# Nanobody swaps against a Caulobacter plasmid stabilization protein

The target, a Caulobacter plasmid stabilization protein or possibly one domain of it: MRVRLAATARRDVLRLADFLQERNPAAAKRAMDAIEAGLLSLSEMAERGYRARLGSMRQLFVPFGRAGYVMQYLVDEGEVVVLRIIHALEDR

The starting binder, a 113-residue nanobody: DVQLVESGGGLVQPGGSLRLSCAASESIAGMLFMAWYRQGPGEQRELVAVIFIGDPPDYADSVKGRFTISRDNAKNMVYLLMSNLRPEDTAVYYCNRNYGGPWGQGTQVTVSS

Structure prediction before any mutation:
Amino acid sequence: MRVRLAATARRDVLRLADFLQERNPAAAKRAMDAIEAGLLSLSEMAERGYRARLGSMRQLFVPFGRAGYVMQYLVDEGEVVVLRIIHALEDR
Amino acid sequence: DVQLVESGGGLVQPGGSLRLSCAASESIAGMLFMAWYRQGPGEQRELVAVIFIGDPPDYADSVKGRFTISRDNAKNMVYLLMSNLRPEDTAVYYCNRNYGGPWGQGTQVTVSS
């Protein structure tokens, strides 16, 4: 089963990368690696049949540094669709 | 780490075209996304185009409609087709998959009459 990024999530990736690149380029690479690992973990869950509530929005927290990232996703027609990727402090 | 090598830059006249290439040292078929950046003289590096696996590409507003990013998984290549080039497109162009570096040497594109 595959993981797909909706247009909103793709824009989120670009926004997060630009923000980090301006402030701390070394951290930007590590943060993007953590986000990629989080996306791959959703693919594993989907392969294990994690589809009990189709269409229900779910969240995955990806730890990074003192905070992390929240991925908002749903399962749609046999794939995981990531809708948003947000820094955890933005979600407050 | 995956090694990414840029090539295909050069000197072109305004309105001209170039095709940049990014050769990867490993299979790109499983890579979530690949991107092109550019850095002009005295400017910060900016995102130009990105291609996500299984999704349509996305572009900076300044190049939308003129540039096309594509990938060839069989050749481990990512391309940037640039058309209708303008002097403000003059920059060193980099490909990257892990925002923030390490950056390759890039390939120089110079648009001048």
């Amino acid at each position: 089963m595959r993981v797909r990024l909706a247009a909103t999530a793709r824009r989120d990736v670009l926004r997060l990368a630009d923000f980090l690149q301006e402030r701390n380029p070394a951290a930007a690479k590590r943060a993007m690696d953590a986000i990629e690992a989080g996306l791959l973990s959703l693919s594993e869950m989907a392969e294990r049949g994690y589809r009990a509530r189709l269409g229900s929005m779910r969240q995955l927290f990806v730890p990074f540094g003192r905070a992390g990232y929240v991925m908002q996703y749903l399962v749609d027609e046999g794939e995981v669709v990531v809708l948003r990727i947000i820094h955890a402090l933005e979600d407050r | 780490d995956v090694q990414l090598v840029e090539s295909g830059g050069g000197l072109v006249q305004p309105g001209g075209s170039l095709r940049l290439s990014c050769a990867a040292s490993e299979s790109i078929a499983g890579m979530l996304f690949m991107a092109w950046y550019r850095q002009g003289p005295g400017e910060q590096r900016e995102l130009v185009a990105v291609i996500f696996i299984g999704d349509p590409p996305d572009y900076a507003d300044s190049v939308k409609g003129r540039f096309t990013i594509s990938r060839d998984n069989a050749k481990n290549m990512v391309y940037l087709l640039m058309s209708n080039l303008r002097p403000e497109d003059t920059a060193v162009y980099y490909c990257n998959r892990n925002y923030g570096g390490p950056w390759g040497q890039g390939t120089q594109v110079t648009v001048s009459s």

The target site is mostly helical. It runs from R10 to Q21 and from A28 to L40, with L5 on a strand, and mixes hydrophobic side chains (V13, L14, M32) with charged ones (R10, K29, E36).

All structures and outcomes here are model predictions, unverified by experiment. Numbering is sequential along each chain and follows no antibody scheme. Each step swaps binder residues in the reference, the best design so far. The first reference is the starting nanobody, which the model cannot place confidently on the target.

## F52->E + Y99->Q + G101->Q

This step ranks worse and is dropped. It replaces aromatics in CDR2 and CDR3 with polar residues and adds a side chain at 101. Neither design docks convincingly, so contacts cannot explain the difference.

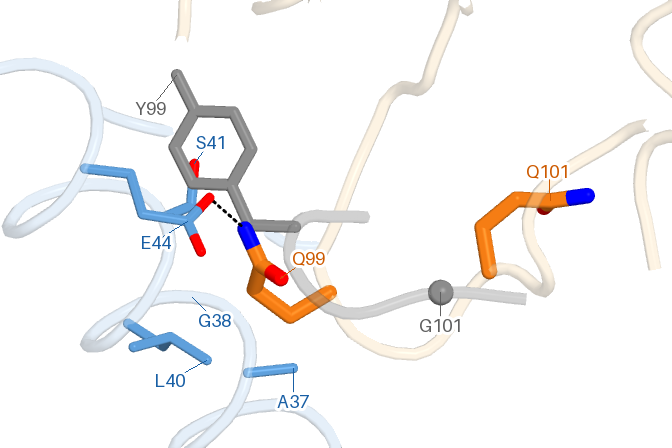
Y99->Q + G101->Q near target L40, S41 and E44, with the old binder laid onto the new pose, old side chains gray, new ones orange and target residues blue. The close-ups each come from a single predicted structure, whose polar contacts are dashed; the text follows the consensus of the predictions, so the two can differ.

## P56->G

The ranking is about unchanged, and the starting design stays. Glycine should loosen CDR2, but the binder's placement remains uncertain.

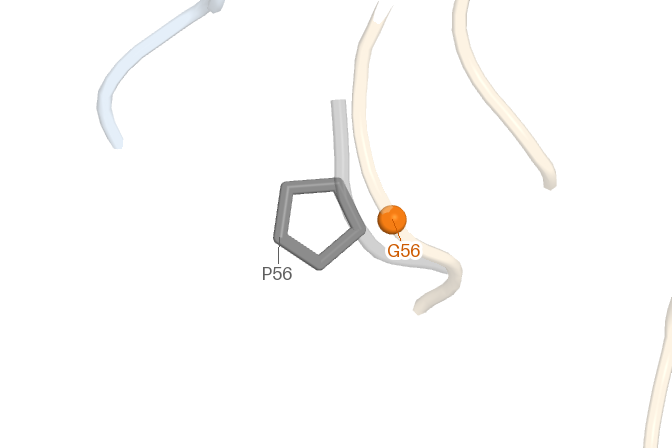
P56->G, with the old binder laid onto the new pose and no target residue near enough to draw.

## V50->P + P56->I + D58->N

These CDR2 swaps are computed to be favorable and become the reference. A defined pose emerges, with I56 lying against target R10, whose long side chain offers nonpolar surface. N58 grazes target L14, and P50 has no consistent contact. No single swap can be credited.

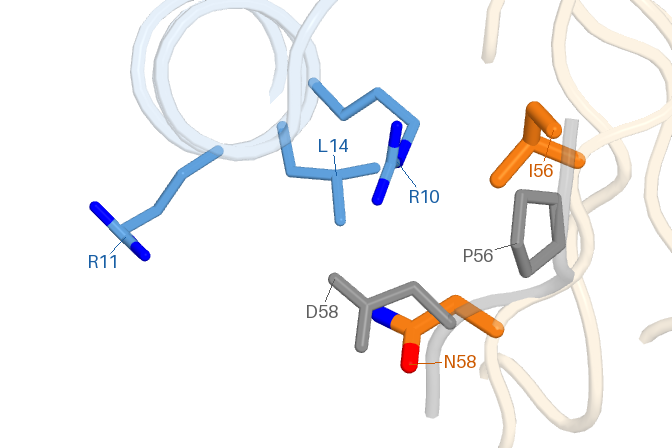
P56->I + D58->N beside target R10, R11 and L14.

## F52->R + R97->F + N98->T

The variant ranks far worse and is discarded. In the reference, F52 rests on target R10, V13 and L14, while CDR3's R97 forms a salt bridge with target E36. N98 hydrogen-bonds to the same glutamate and touches target M32. The swaps alter both regions at once, and the pose becomes unreliable.

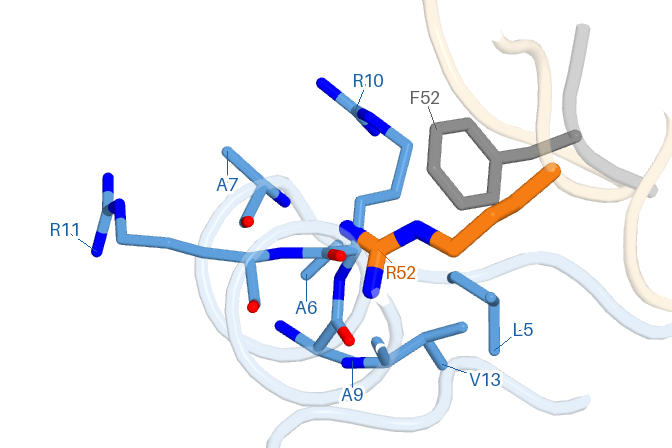
F52->R near target L5, R10 and V13, with the variant laid onto the earlier pose.

## R97->P

This swap alone is predicted to bind far worse, so R97 stays. The salt bridge to target E36 is no longer possible, and the model cannot settle on a pose. The lost charge pair is a likely cause, though proline may also distort the base of CDR3.

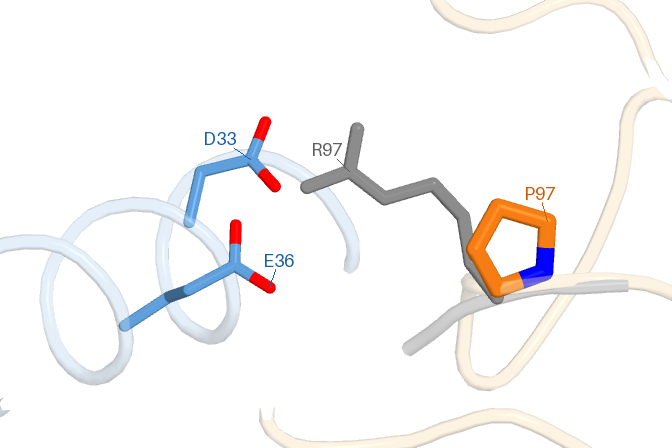
R97->P near target D33 and E36, with the variant laid onto the earlier pose.

## G30->N + F33->Y

The CDR1 pair ranks better and is carried forward. G30 only brushes target E36, whereas N30 lies against target L40. Y33 keeps the old ring's contact with target V13 and also reaches L14. Broader coverage of nonpolar surface may explain the gain, through either swap or both.

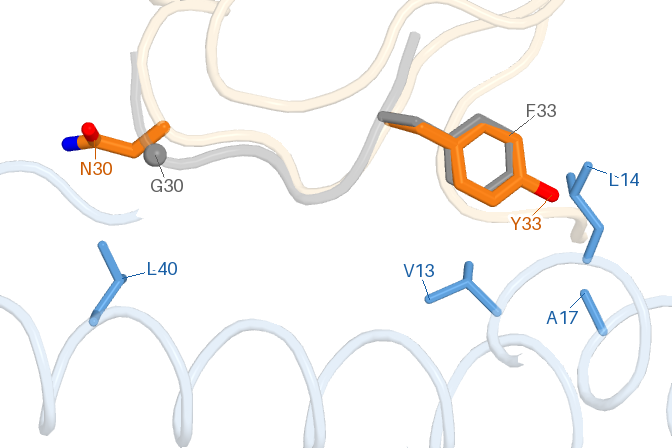
G30->N + F33->Y with target V13, L14, A17 and L40.

## Y33->L

The computed effect is roughly neutral, and Y33 is retained. Leucine gives up the ring's contacts with target V13 and L14, while neighboring binder L32 picks up target I35. That may compensate, and an aromatic at 33 appears dispensable.

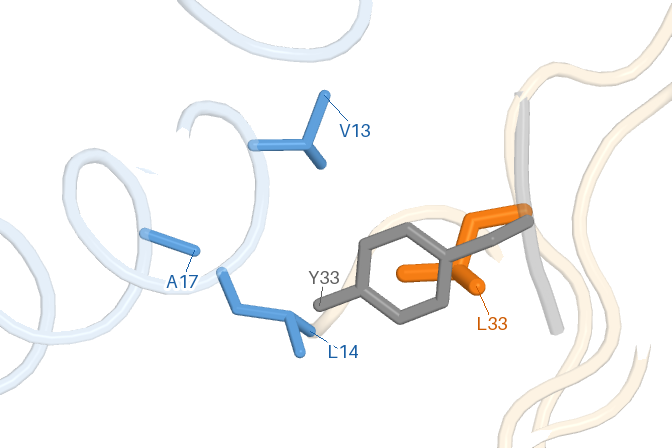
Y33->L beside target V13, L14 and A17.

## Y99->T

This CDR3 swap ranks about level with the reference, which stands. Y99 touches target A17 and Q21, and the shorter threonine keeps only A17. Elsewhere, binder F52 gains target L5, perhaps offsetting the loss.

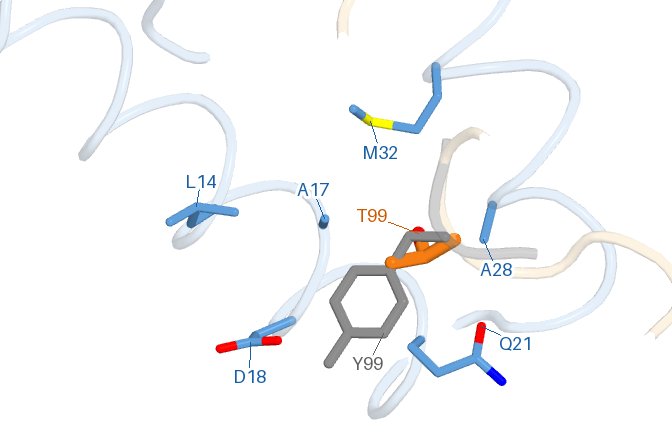
Y99->T with target A17, D18 and Q21.

## G54->E

The swap is computed to be unfavorable and is not kept. G54 in CDR2 has no lasting contact, while glutamate meets target R4 and hydrogen-bonds to the backbone of target L5. However, binder I53 loses its packing against L5. The new polar contact seems a poor trade for that hydrophobic one, and the loop may also need glycine's flexibility.

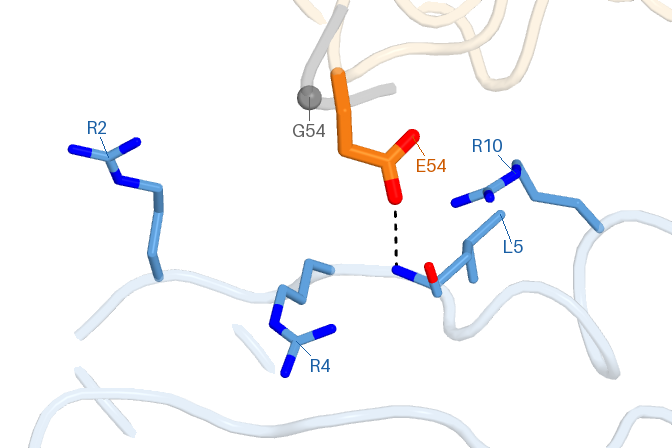
G54->E near target R2, R4, L5 and R10.

## R97->H + N98->D

Predicted binding is far worse, and the reference holds. Beforehand, R97 pairs with target E36, and N98 touches target M32 and hydrogen-bonds to D33 and E36. Afterward, no dependable pose remains. Histidine is shorter than arginine and mostly neutral, and aspartate brings negative charge toward two acids, so either swap could be responsible.

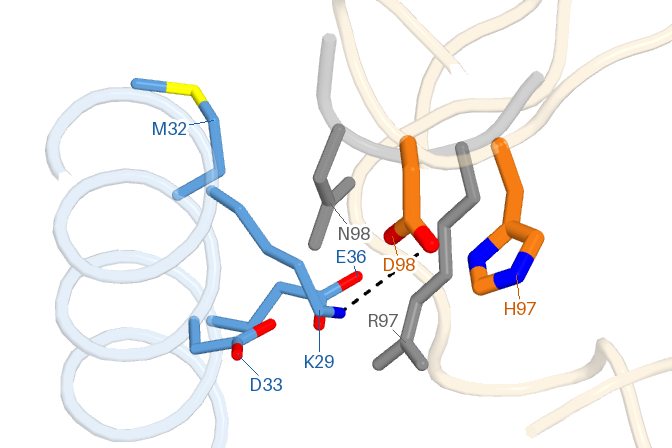
R97->H + N98->D facing target K29, M32, D33 and E36.

## F52->W + G54->Q + N98->E

These swaps rank far worse and are set aside, with the docking again uncertain. Tryptophan may crowd the place where F52 meets target R10, V13 and L14. Glutamine removes the loop's glycine, and glutamate replaces an amide that bonds to target D33 and E36, inviting repulsion. Their effects cannot be separated.

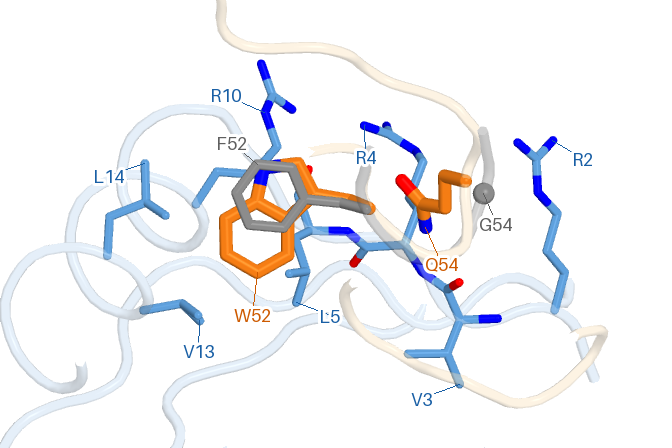
F52->W + G54->Q near target L5, R10, V13 and L14, with the variant laid onto the earlier pose.

## N58->D

Restoring the original aspartate is predicted to bind better and gives a new reference. N58 only skims target L14, and D58 has no stable contact, so the contacts do not explain the gain. The result suggests that the earlier CDR2 improvement came from P50, I56 or both.

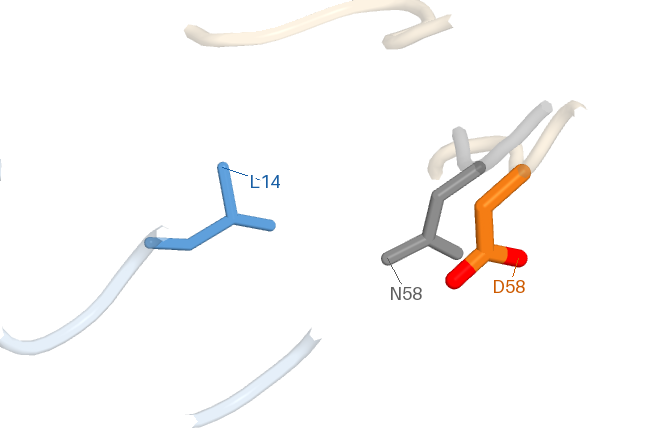
N58->D near target L14.

## F52->S + Y99->W + G100->S

The combination is computed to be strongly unfavorable and is dropped. Serine is too small to reproduce F52's packing against target L5, R10, V13 and L14. Tryptophan enlarges a ring that sits on target A17, Q21 and A28, and G100 hardly reaches target K29. The variant has no trustworthy pose, plausibly because F52 is gone, although the CDR3 swaps may contribute.

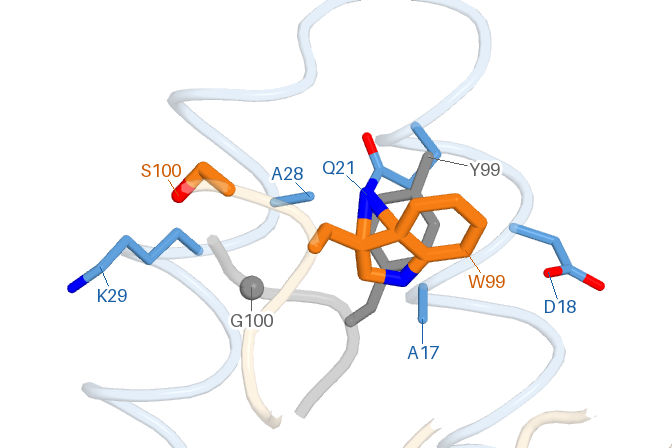
Y99->W + G100->S near target A17, Q21, A28 and K29.

## G100->Q

The variant ranks better and takes over as the reference. Where glycine just grazes target K29, glutamine lies along target A28, K29 and M32 and hydrogen-bonds to Q21 and the K29 backbone. The backbone of binder Y99 also gains a hydrogen bond to Q21. Glutamine probably suits this spot because it is long enough to fill it and ends in an amide that can bond to its polar edges.

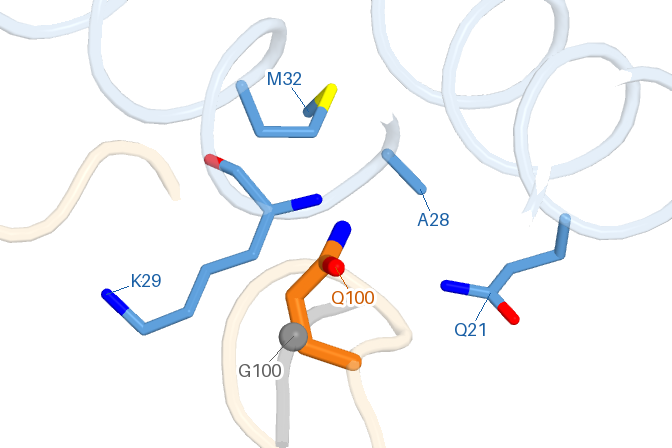
G100->Q among target Q21, A28, K29 and M32.

## M31->W + Y33->F + P57->I

The ranking hardly moves, and none of these swaps is adopted. W31, like methionine, only brushes target E36. F33 adds target A17 to V13 and L14, and position 57 makes no regular contact either way. Binder D58 gains a salt bridge with target R10 and the G54 backbone bonds to target R2, while P50 loses target L14. The extra contacts bring no clear net benefit.

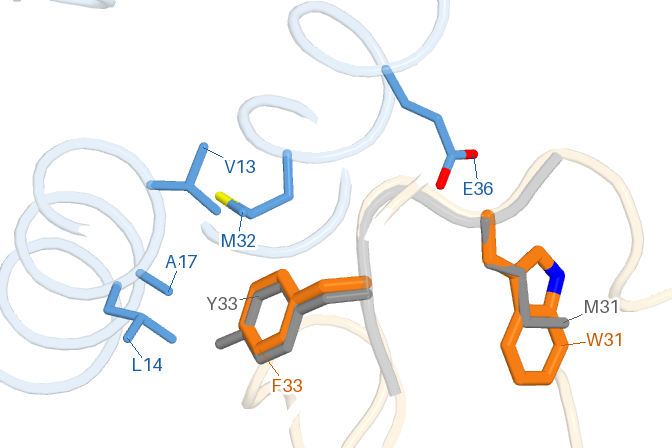
M31->W + Y33->F near target V13, L14, A17 and E36.

## I56->G

Predicted binding is worse, so I56 remains. Glycine loses the packing against target R10, and a new salt bridge from binder D55 to that arginine does not make up the difference. Unlike the earlier P56->G, this swap removes a defined contact, which suggests that nonpolar bulk helps here.

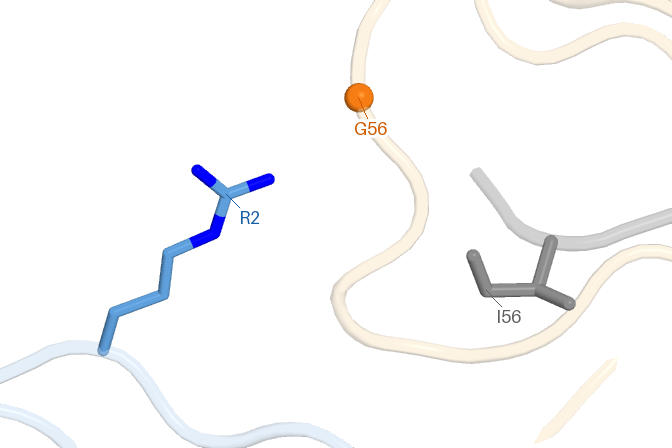
I56->G with target R2, the old binder laid onto the new pose.

## L32->K

This CDR1 swap ranks far worse and is rejected. L32 sits against target V13 and E36, and its backbone hydrogen-bonds to E36. With lysine, the model finds no convincing pose. Despite the nearby acid, the position probably needs a hydrophobic side chain, since burying a charge beside V13 would be costly.

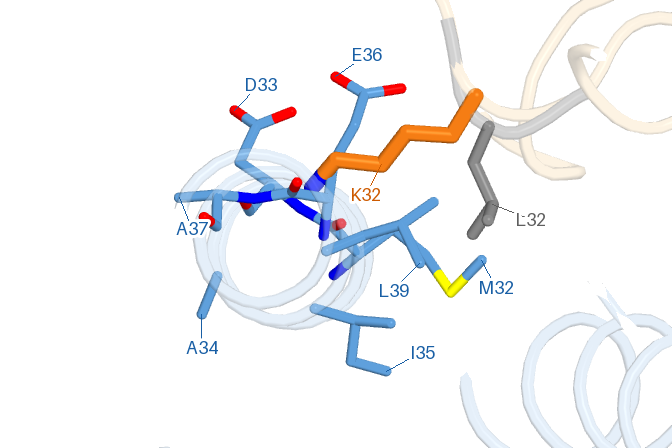
L32->K near target M32, I35, E36 and L39, with the variant laid onto the earlier pose.

## The resulting design

The best design overall carries G30->N + F33->Y + V50->P + P56->I + G100->Q. It ranks far better than the start and has a confidently predicted interface.

Its sequence: DVQLVESGGGLVQPGGSLRLSCAASESIANMLYMAWYRQGPGEQRELVAPIFIGDIPDYADSVKGRFTISRDNAKNMVYLLMSNLRPEDTAVYYCNRNYQGPWGQGTQVTVSS

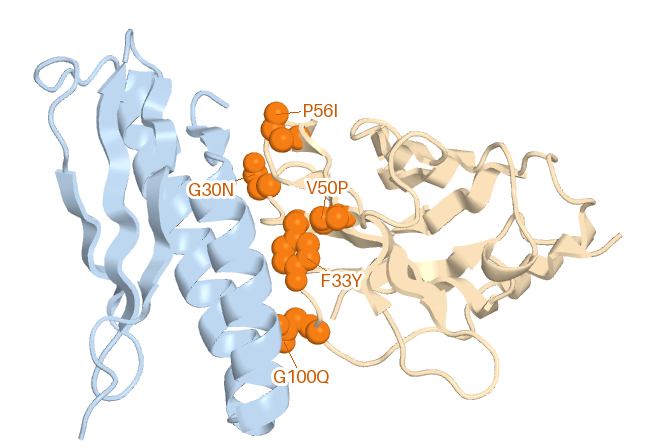
The final complex, with the target pale blue, the binder pale orange and side chains that differ from the start as orange spheres.

## What the target wants from a binder

The predictions favor hydrophobic coverage of target L5, V13, L14 and L39 and the stem of R10. Binder L32, F52, I53 and I56 supply much of it, supported by P50 and framework L47 on target L14. Single swaps back leucine at 32 and isoleucine at 56. The case for F52 is less direct, because it is only ever replaced alongside other residues.

At target E36, the model favors a positive charge and a neutral hydrogen-bond donor, here R97 and N98, even though R97 lies close to target K29. The evidence for N98 also comes only from combined swaps. A long amide side chain at binder 100 suits target Q21, A28, K29 and M32. Aspartate ranks above asparagine at 58, while 33 and 99 each tolerate a smaller, nonaromatic residue.

The predictions argue against lysine at 32, proline at 97, glycine at 56 and glutamate at 54, and more tentatively against acids at 98. At both 54 and 56, a new polar contact comes with lost packing, and the design ranks worse.